# Substitutions in a nanobody against a Streptomyces anti-sigma factor antagonist

The target was an anti-sigma factor antagonist from Streptomyces.

Target sequence: MTIHQPQPATPGPLPVNAPHGDFDEDTLPPLEIRIREAVNTHGGLILDAGNITFGDSTFLHLLLATHQQADLRIAAPSPAVTRLISIVGADQVLSIHPTVEAALHG

Starting nanobody, numbered sequentially along the chain: ELQLVESGGGLVQAGGSLTVSCAASGRTSEIQLQGWSRQAPGKERELVAVIFSNGSAYYADTVKGRFTISRDNAKNTLYLQMNSLKPEDTAMYYCAAQTRSSPGPSYWGQGTQVTVSG

This is the structural model for those sequences.
Amino acid sequence: MTIHQPQPATPGPLPVNAPHGDFDEDTLPPLEIRIREAVNTHGGLILDAGNITFGDSTFLHLLLATHQQADLRIAAPSPAVTRLISIVGADQVLSIHPTVEAALHG
Amino acid sequence: ELQLVESGGGLVQAGGSLTVSCAASGRTSEIQLQGWSRQAPGKERELVAVIFSNGSAYYADTVKGRFTISRDNAKNTLYLQMNSLKPEDTAMYYCAAQTRSSPGPSYWGQGTQVTVSG
Repeated sequence: MTIHQPQPATPGPLPVNAPHGDFDEDTLPPLEIRIREAVNTHGGLILDAGNITFGDSTFLHLLLATHQQADLRIAAPSPAVTRLISIVGADQVLSIHPTVEAALHG
Repeated sequence: ELQLVESGGGLVQAGGSLTVSCAASGRTSEIQLQGWSRQAPGKERELVAVIFSNGSAYYADTVKGRFTISRDNAKNTLYLQMNSLKPEDTAMYYCAAQTRSSPGPSYWGQGTQVTVSG
């Protein structure tokens, strides 16, 4: 039996998640699961948003809620995501980076 | 055209309470979310609270537990109940909305001033 070694809270690099396509109430759950897993395992994630072609208010809610609970970094947002996160000034709260590389260092 | 008018701001003592309101008119049936932002002198506008179509809400960490966003759909009016006010809450409070036609431009009101004195 291998002795279980509790992992210290030493930060490793945040995982990069690069979803593709449209995200609304019907399509969001698999991404939500992956985000929750990253938060639980690593304390956060980098969301490479360059290939997200649509997001609705449900997606915005997920981004804001994740930001409050974890280190969420949004990288390379597509035009659709850029417009979404400007709603009600959410872009003033969220951690937004021009590239994945910038988000890794930020 | 969708119009938003804030009201209810004023001068209040620290520790006090105040409710600000935002009356929406025009294309109100197209609204899919609304929120409150604030801007203190010399600072950028910051998000305070958002209410989503499913009734859930987001609050900035600086106001969570003290502020409550709500909406009266019969009156097309958004509210922000502010309790335990601090001088740092002093700002112009703006109402914002987005319509369902796109995640396009937000609509903003002209603001209502909240001043919290020590």

All structures and binding changes were computational predictions, and none was confirmed by measurement.

## Trp for Leu33, Ile for Phe52

The predicted binding change for tryptophan in place of Leu33 and isoleucine in place of Phe52 was a large decrease from the starting design, the first reference. Leu33 in the binder's CDR1 loop had rested on target Ile87, and Phe52 in CDR2 on target Ser57 and His61. The candidate could not be placed reliably, so its new contacts were unknown.

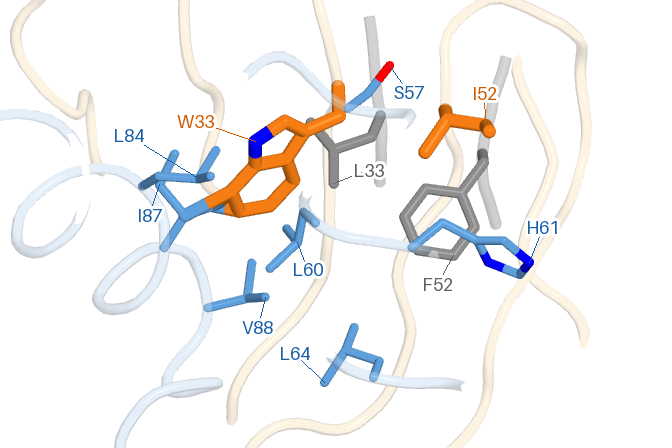
Trp33 and Ile52 (orange) in place of leucine and phenylalanine (gray), with target Ser57, His61 and Ile87 (blue). Only one of the repeated predictions is pictured each time, with dashes for its possible hydrogen bonds; the text follows the consensus of the predictions, so the two can differ.

## Asn for Tyr58, Met for Pro103

Our model estimated that asparagine in place of Tyr58 and methionine in place of Pro103 greatly diminished binding. Tyr58 in CDR2 had covered target Leu64 and Gln68, whereas Pro103 in CDR3 had only grazed target Arg83. No dependable complex emerged, but losing the aromatic ring seemed the likelier cause.

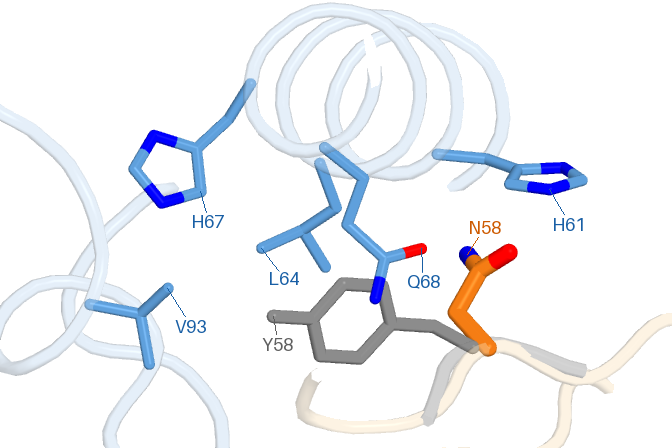
Asparagine in place of Tyr58, laid onto the earlier design's pose beside target Leu64 and Gln68.

## Ile for Leu33, Asp for Gly104

With isoleucine in place of Leu33 and aspartate in place of Gly104, the nanobody was predicted to bind more readily, and it became the reference. Ile33 kept the contact with target Ile87 and added Ser57, perhaps because its branching fitted better. Asp104 in CDR3 found no lasting partner, while framework Arg45 gained a backbone hydrogen bond to target Gln92. Neither substitution could be credited alone.

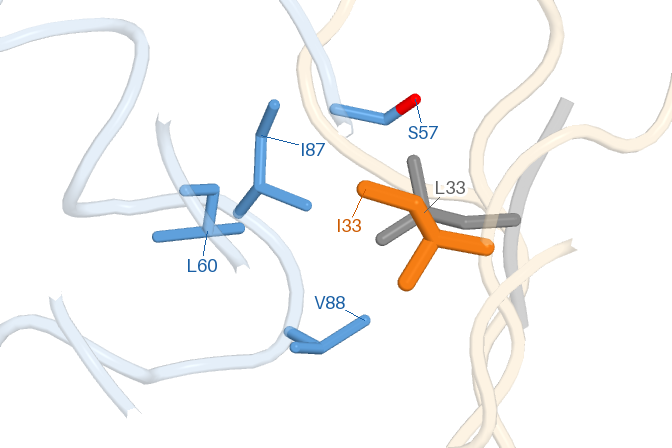
Isoleucine in place of Leu33, with target Ser57 and Ile87.

## Phe for Tyr58, Arg for Pro105

The computed change for phenylalanine in place of Tyr58 and arginine in place of Pro105 was an increase in binding, and both were carried forward. Without its hydroxyl, the ring kept target Leu64 and Gln68 and also reached His67 and Val93, suggesting a better match to a partly nonpolar surface. Arg105 in CDR3 made no stable contact.

Elsewhere in the binder, Phe52 reached target Leu64, and Ser56 exchanged its hydrogen bond to target His61 for packing. Binder Arg45 lost its bond to target Gln92, and binder Leu47 left target Val88.

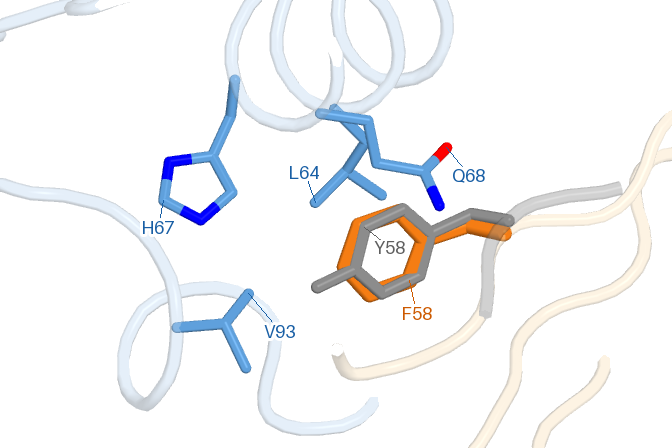
Phenylalanine in place of Tyr58, with target Leu64, His67, Gln68 and Val93.

## His for Phe52, Gly for Tyr59

Our model estimated that histidine in place of Phe52 and glycine in place of Tyr59 diminished binding, so the reference stood. Phe52 had lain against target Leu60, His61 and Leu64. His52 kept target His61 and hydrogen-bonded to Ser57 but left both leucines, although binder Ile33 picked up Leu60. Polar bonds apparently made a poor exchange for nonpolar packing. Gly59 in CDR2 also gave up a faint contact with target Gln68 and may have loosened the backbone.

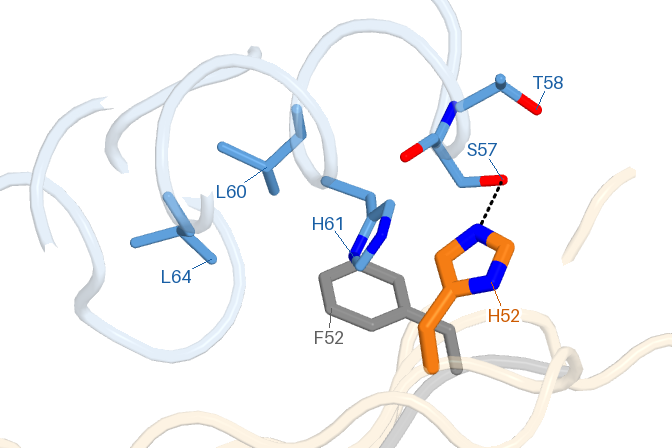
Histidine in place of Phe52, with target Ser57, Leu60, His61 and Leu64.

## Leu for Tyr59, Ile for Gln98

Given leucine in place of Tyr59 and isoleucine in place of Gln98, the candidate was expected to bind less readily than the reference. Leu59 gained a backbone hydrogen bond to target Gln68, and Ile98 in CDR3 met target Ile87 as glutamine had. The cost may have arisen at target Val88, which gained binder Leu47 but lost both its packing with binder Ile33 and its backbone bond to binder Ser106.

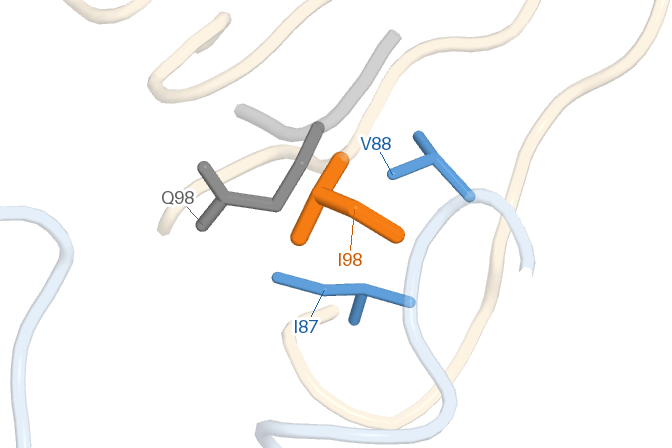
Isoleucine in place of Gln98, with target Ile87 and Val88.

## Ile for Phe58, Glu for Asp104

The predicted binding change for isoleucine in place of Phe58 and glutamate in place of Asp104 was a decrease. Ile58 held target Leu64 and Gln68 and added Ala65, but lost His67 and Val93. Glu104 formed a salt bridge with target Arg83, against which Asp104 had by then come to rest. The charge pair apparently did not make up for the missing ring.

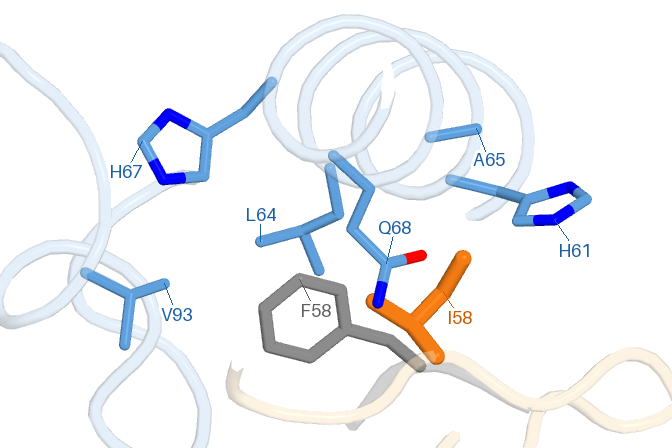
Isoleucine in place of Phe58, with target Leu64, Ala65 and Gln68.

## Tyr for Phe58, Asp for Ser106

By our model's estimate, tyrosine in place of Phe58 and aspartate in place of Ser106 weakened binding. With the hydroxyl restored, the ring lost target His67 and Val93, and binder Ser56 stopped packing against target His61. Asp106 in CDR3 preserved the bond to the backbone of target Val88 and added contact with Ile87, which left tyrosine the more plausible liability.

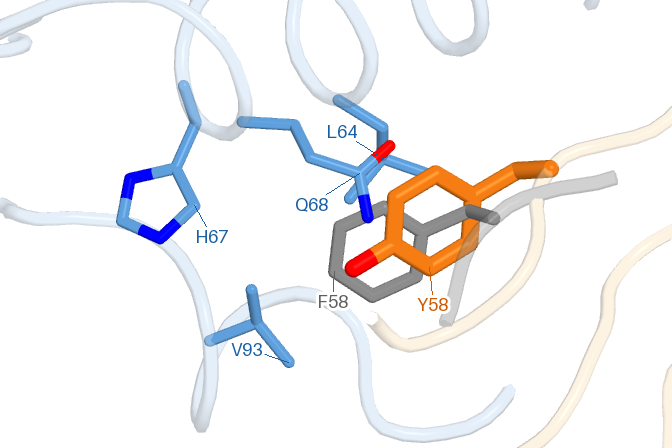
Tyrosine in place of Phe58, with target Leu64, His67, Gln68 and Val93.

## His for Phe58, Thr for Tyr59

With histidine in place of Phe58 and threonine in place of Tyr59, the nanobody was predicted to bind less readily. His58 touched target Leu64 and Ala65 and hydrogen-bonded to Gln68, but missed His67 and Val93. Thr59 lost the marginal contact with target Gln68. A smaller, polar ring seemed less suited to this patch.

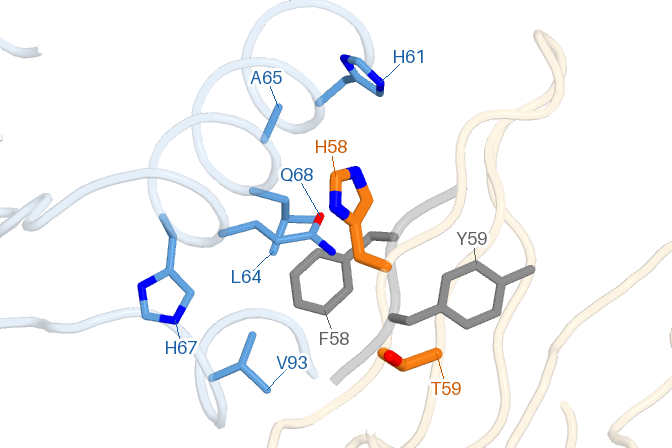
His58 and Thr59 in place of phenylalanine and tyrosine, with target Leu64, Ala65 and Gln68.

## Ser for Ile33, Tyr for Phe52

The computed change for serine in place of Ile33 and tyrosine in place of Phe52 was a steep fall in binding. Ile33 had contacted target Ser57 and Val88, and Phe52 target Leu60, His61 and Leu64. The candidate had no trustworthy bound arrangement, possibly because two packing side chains became more polar at once.

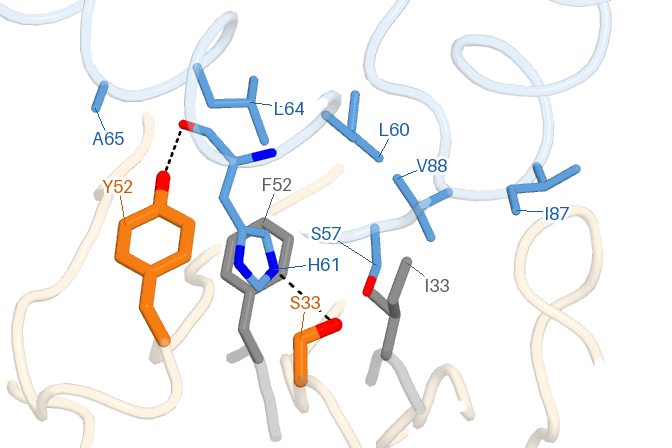
Ser33 and Tyr52 in place of isoleucine and phenylalanine, with target Ser57, Leu60, Leu64 and Val88.

## Met for Gln34, Leu for Thr99

Our model estimated that methionine in place of Gln34 and leucine in place of Thr99 left binding about the same, and neither was adopted. These CDR1 and CDR3 positions had no persistent target contact before or after, so the added nonpolar surface presumably had nothing on the target to cover.

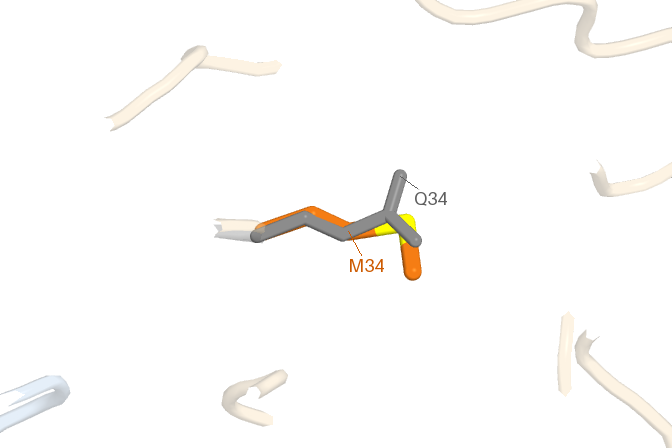
Methionine in place of Gln34, with no target residue near enough to draw.

## Arg for Ser56, Ile for Phe58

Carrying arginine in place of Ser56 and isoleucine in place of Phe58, the candidate was expected to bind less readily. Arg56 in CDR2 leaned on target His61 just as serine had. Ile58 again traded target His67 and Val93 for Ala65, strengthening the inference that a broad, flat ring served better here than a branched chain.

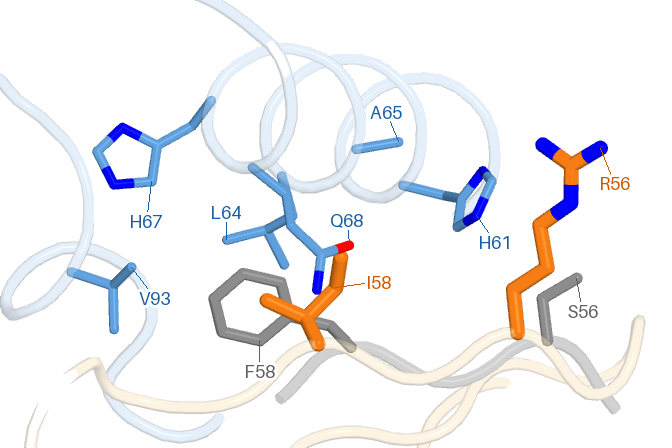
Arg56 and Ile58 in place of serine and phenylalanine, with target His61, Leu64 and Gln68.

## Glu for Gln32, Met for Gln34

The predicted binding change for glutamate in place of Gln32 and methionine in place of Gln34 was an increase, making this candidate the reference. Gln32 in CDR1 had lacked a regular partner, whereas Glu32 packed against target Ser57 and hydrogen-bonded to it, as suits a carboxylate beside a hydroxyl. Met34 made no lasting contact and had earlier belonged to a neutral pair, so glutamate was the likelier contributor.

Binder Leu47 also gained a backbone hydrogen bond to target Gln92, binder Ser56 regained its bond to target His61, and binder Phe58 exchanged target Val93 for His61.

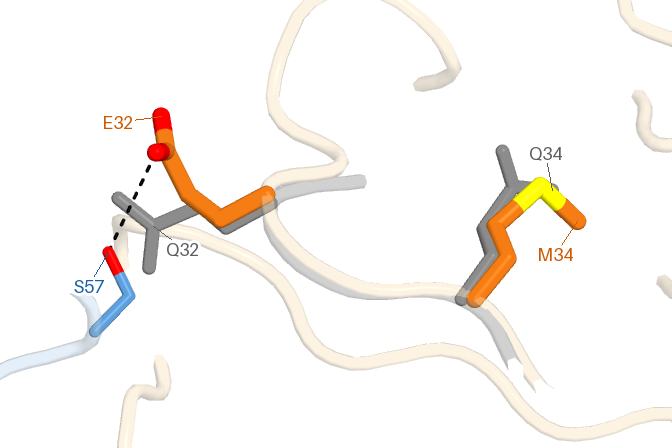
Glu32 and Met34 in place of glutamines, with target Ser57.

## Tyr for Phe52, Asp for Phe58

Our model estimated that tyrosine in place of Phe52 and aspartate in place of Phe58 sharply diminished binding relative to the new reference. Tyr52 kept target Ser57 and His61 but lost Leu60 and Leu64. Asp58 hydrogen-bonded to target His61 and touched Leu64, but lost Ala65 and Gln68. Contacts at binder Glu32, Leu47 and Tyr59 shifted too. Poorer coverage of the target helix probably outweighed the new polar bonds.

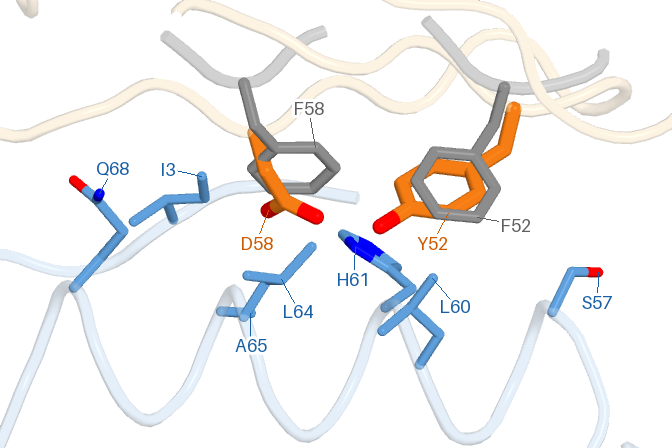
Tyr52 and Asp58 in place of phenylalanines, with target Leu60, His61, Leu64 and Gln68.

## Tyr for Arg105, Glu for Ser106

With tyrosine in place of Arg105 and glutamate in place of Ser106, the nanobody was predicted to bind much as before, and the reference was retained. Tyr105 gave up only a glancing contact with target Ile87. Glu106 packed against that residue and kept the bond to the backbone of target Val88, suggesting that several polar side chains could fill this role.

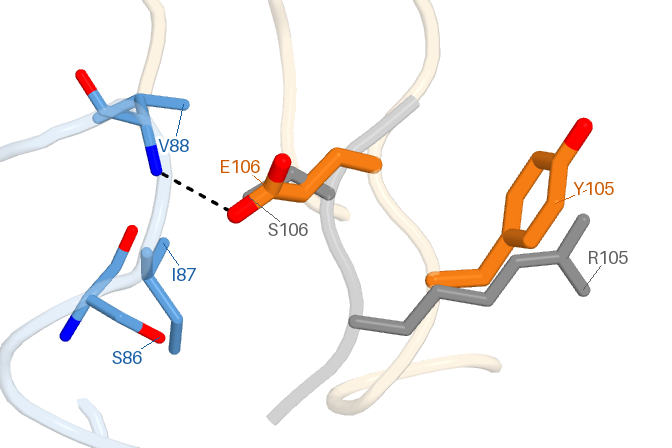
Tyr105 and Glu106 in place of arginine and serine, with target Ser86, Ile87 and Val88.

## Trp for Ala96, Gln for Asp104

The computed binding change for tryptophan in place of Ala96 and glutamine in place of Asp104 was a large decrease. In the reference, Asp104 had formed a salt bridge with target Arg83; neutral Gln104 lay against target Ile87 instead. Trp96 in CDR3 still met target Val88, but binder Leu47, Gln98 and Ser106 lost their contacts with target Val93, Ile87 and Val88, respectively. Crowding, the lost charge or both could have been responsible.

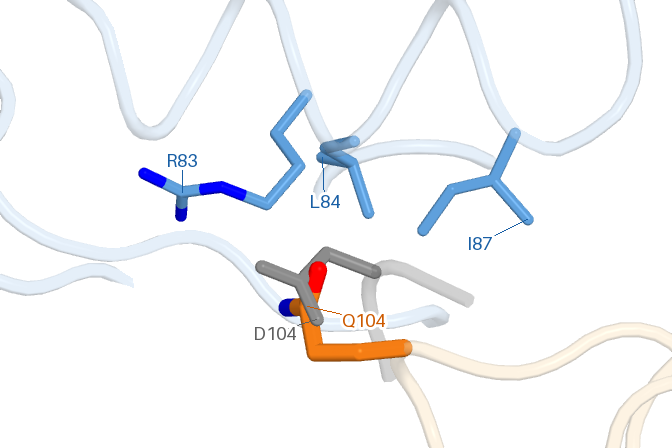
Glutamine in place of Asp104, with target Arg83, Leu84 and Ile87.

## Gln for Ile33, Asp for Ser56

Our model estimated that glutamine in place of Ile33 and aspartate in place of Ser56 left binding essentially unchanged, so neither was kept. Gln33 replaced packing against target Ser57 and Val88 with a hydrogen bond to Ser57, while binder Glu32 lost its own, perhaps an even exchange. Asp56 engaged target His61 as serine had. Binder Ala96 left target Val88, and the bond from binder Ser106 moved to the backbone of target Ile87.

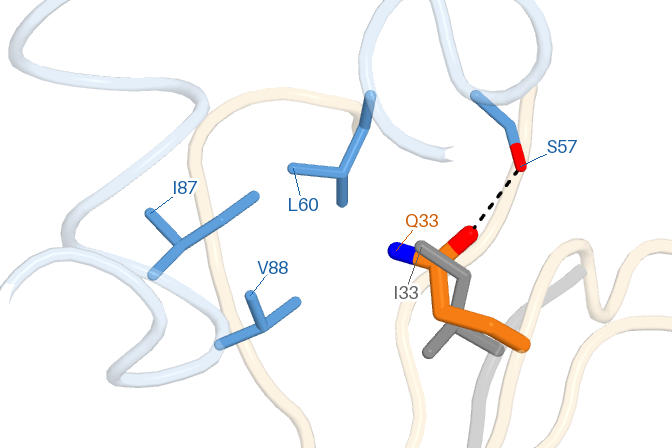
Glutamine in place of Ile33, with target Ser57, Ile87 and Val88.

## Ile for Phe52, Ala for Pro103

With isoleucine in place of Phe52 and alanine in place of Pro103, the candidate was expected to bind far less readily. Ile52 retained target Ser57 and His61 but lost Leu60 and Leu64, while Ala103 skimmed target Ile87 as proline had. The framework gained contacts at target Val88 and Ala90, but hydrogen bonds to target His61 and Gln92 disappeared. Losing the ring was the most plausible cause.

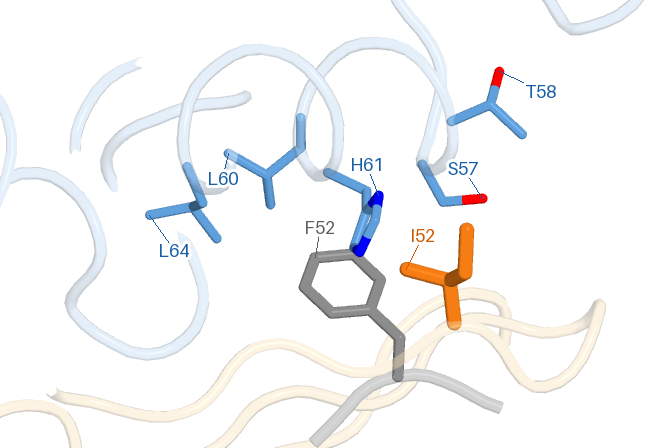
Isoleucine in place of Phe52, with target Ser57, Leu60, His61 and Leu64.

## The resulting design and the target's preferences

The best design carried Glu32, Ile33, Met34, Phe58, Asp104 and Arg105. It was predicted to bind far better than the starting nanobody, with a confidently modelled interface.

Final sequence: ELQLVESGGGLVQAGGSLTVSCAASGRTSEIEIMGWSRQAPGKERELVAVIFSNGSAFYADTVKGRFTISRDNAKNTLYLQMNSLKPEDTAMYYCAAQTRSSPDRSYWGQGTQVTVSG

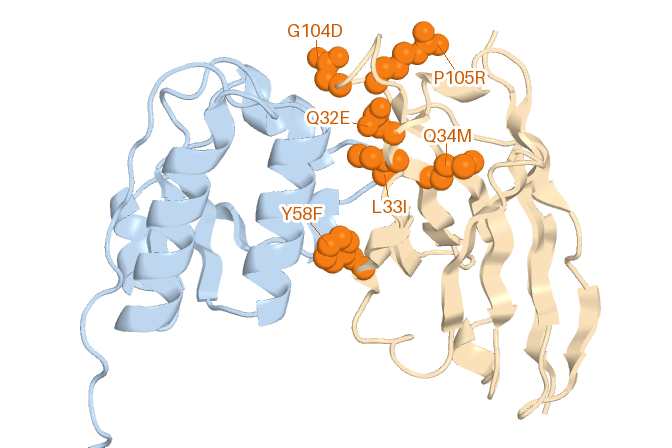
The final complex, with the target pale blue, the binder pale orange and side chains that differ from the start as orange spheres.

The predictions favored phenylalanine at binder positions 52 and 58, covering the target's helical face from Ser57 to Gln68, especially Leu60, His61 and Leu64. Every candidate that replaced either phenylalanine with a polar or branched side chain, even tyrosine, fared worse, although each also carried a second substitution.

At the target's Ile87 and Val88 loop, the favored binder packed with Ile33, Val50, a small Ala96 and Gln98, and offered the backbone a polar side chain from position 106. Framework Leu47 covered target Gly89, Gln92 and Val93. Around these patches, the predictions favored glutamate at 32 for target Ser57, serine or aspartate at 56 for target His61, and aspartate at 104 for target Arg83.

Binder positions 33, 56, 105 and 106 tolerated some variation. The changes to avoid, on these predictions, were trading either phenyl ring for hydrogen bonds and combining bulk at 96 with loss of the charge at 104.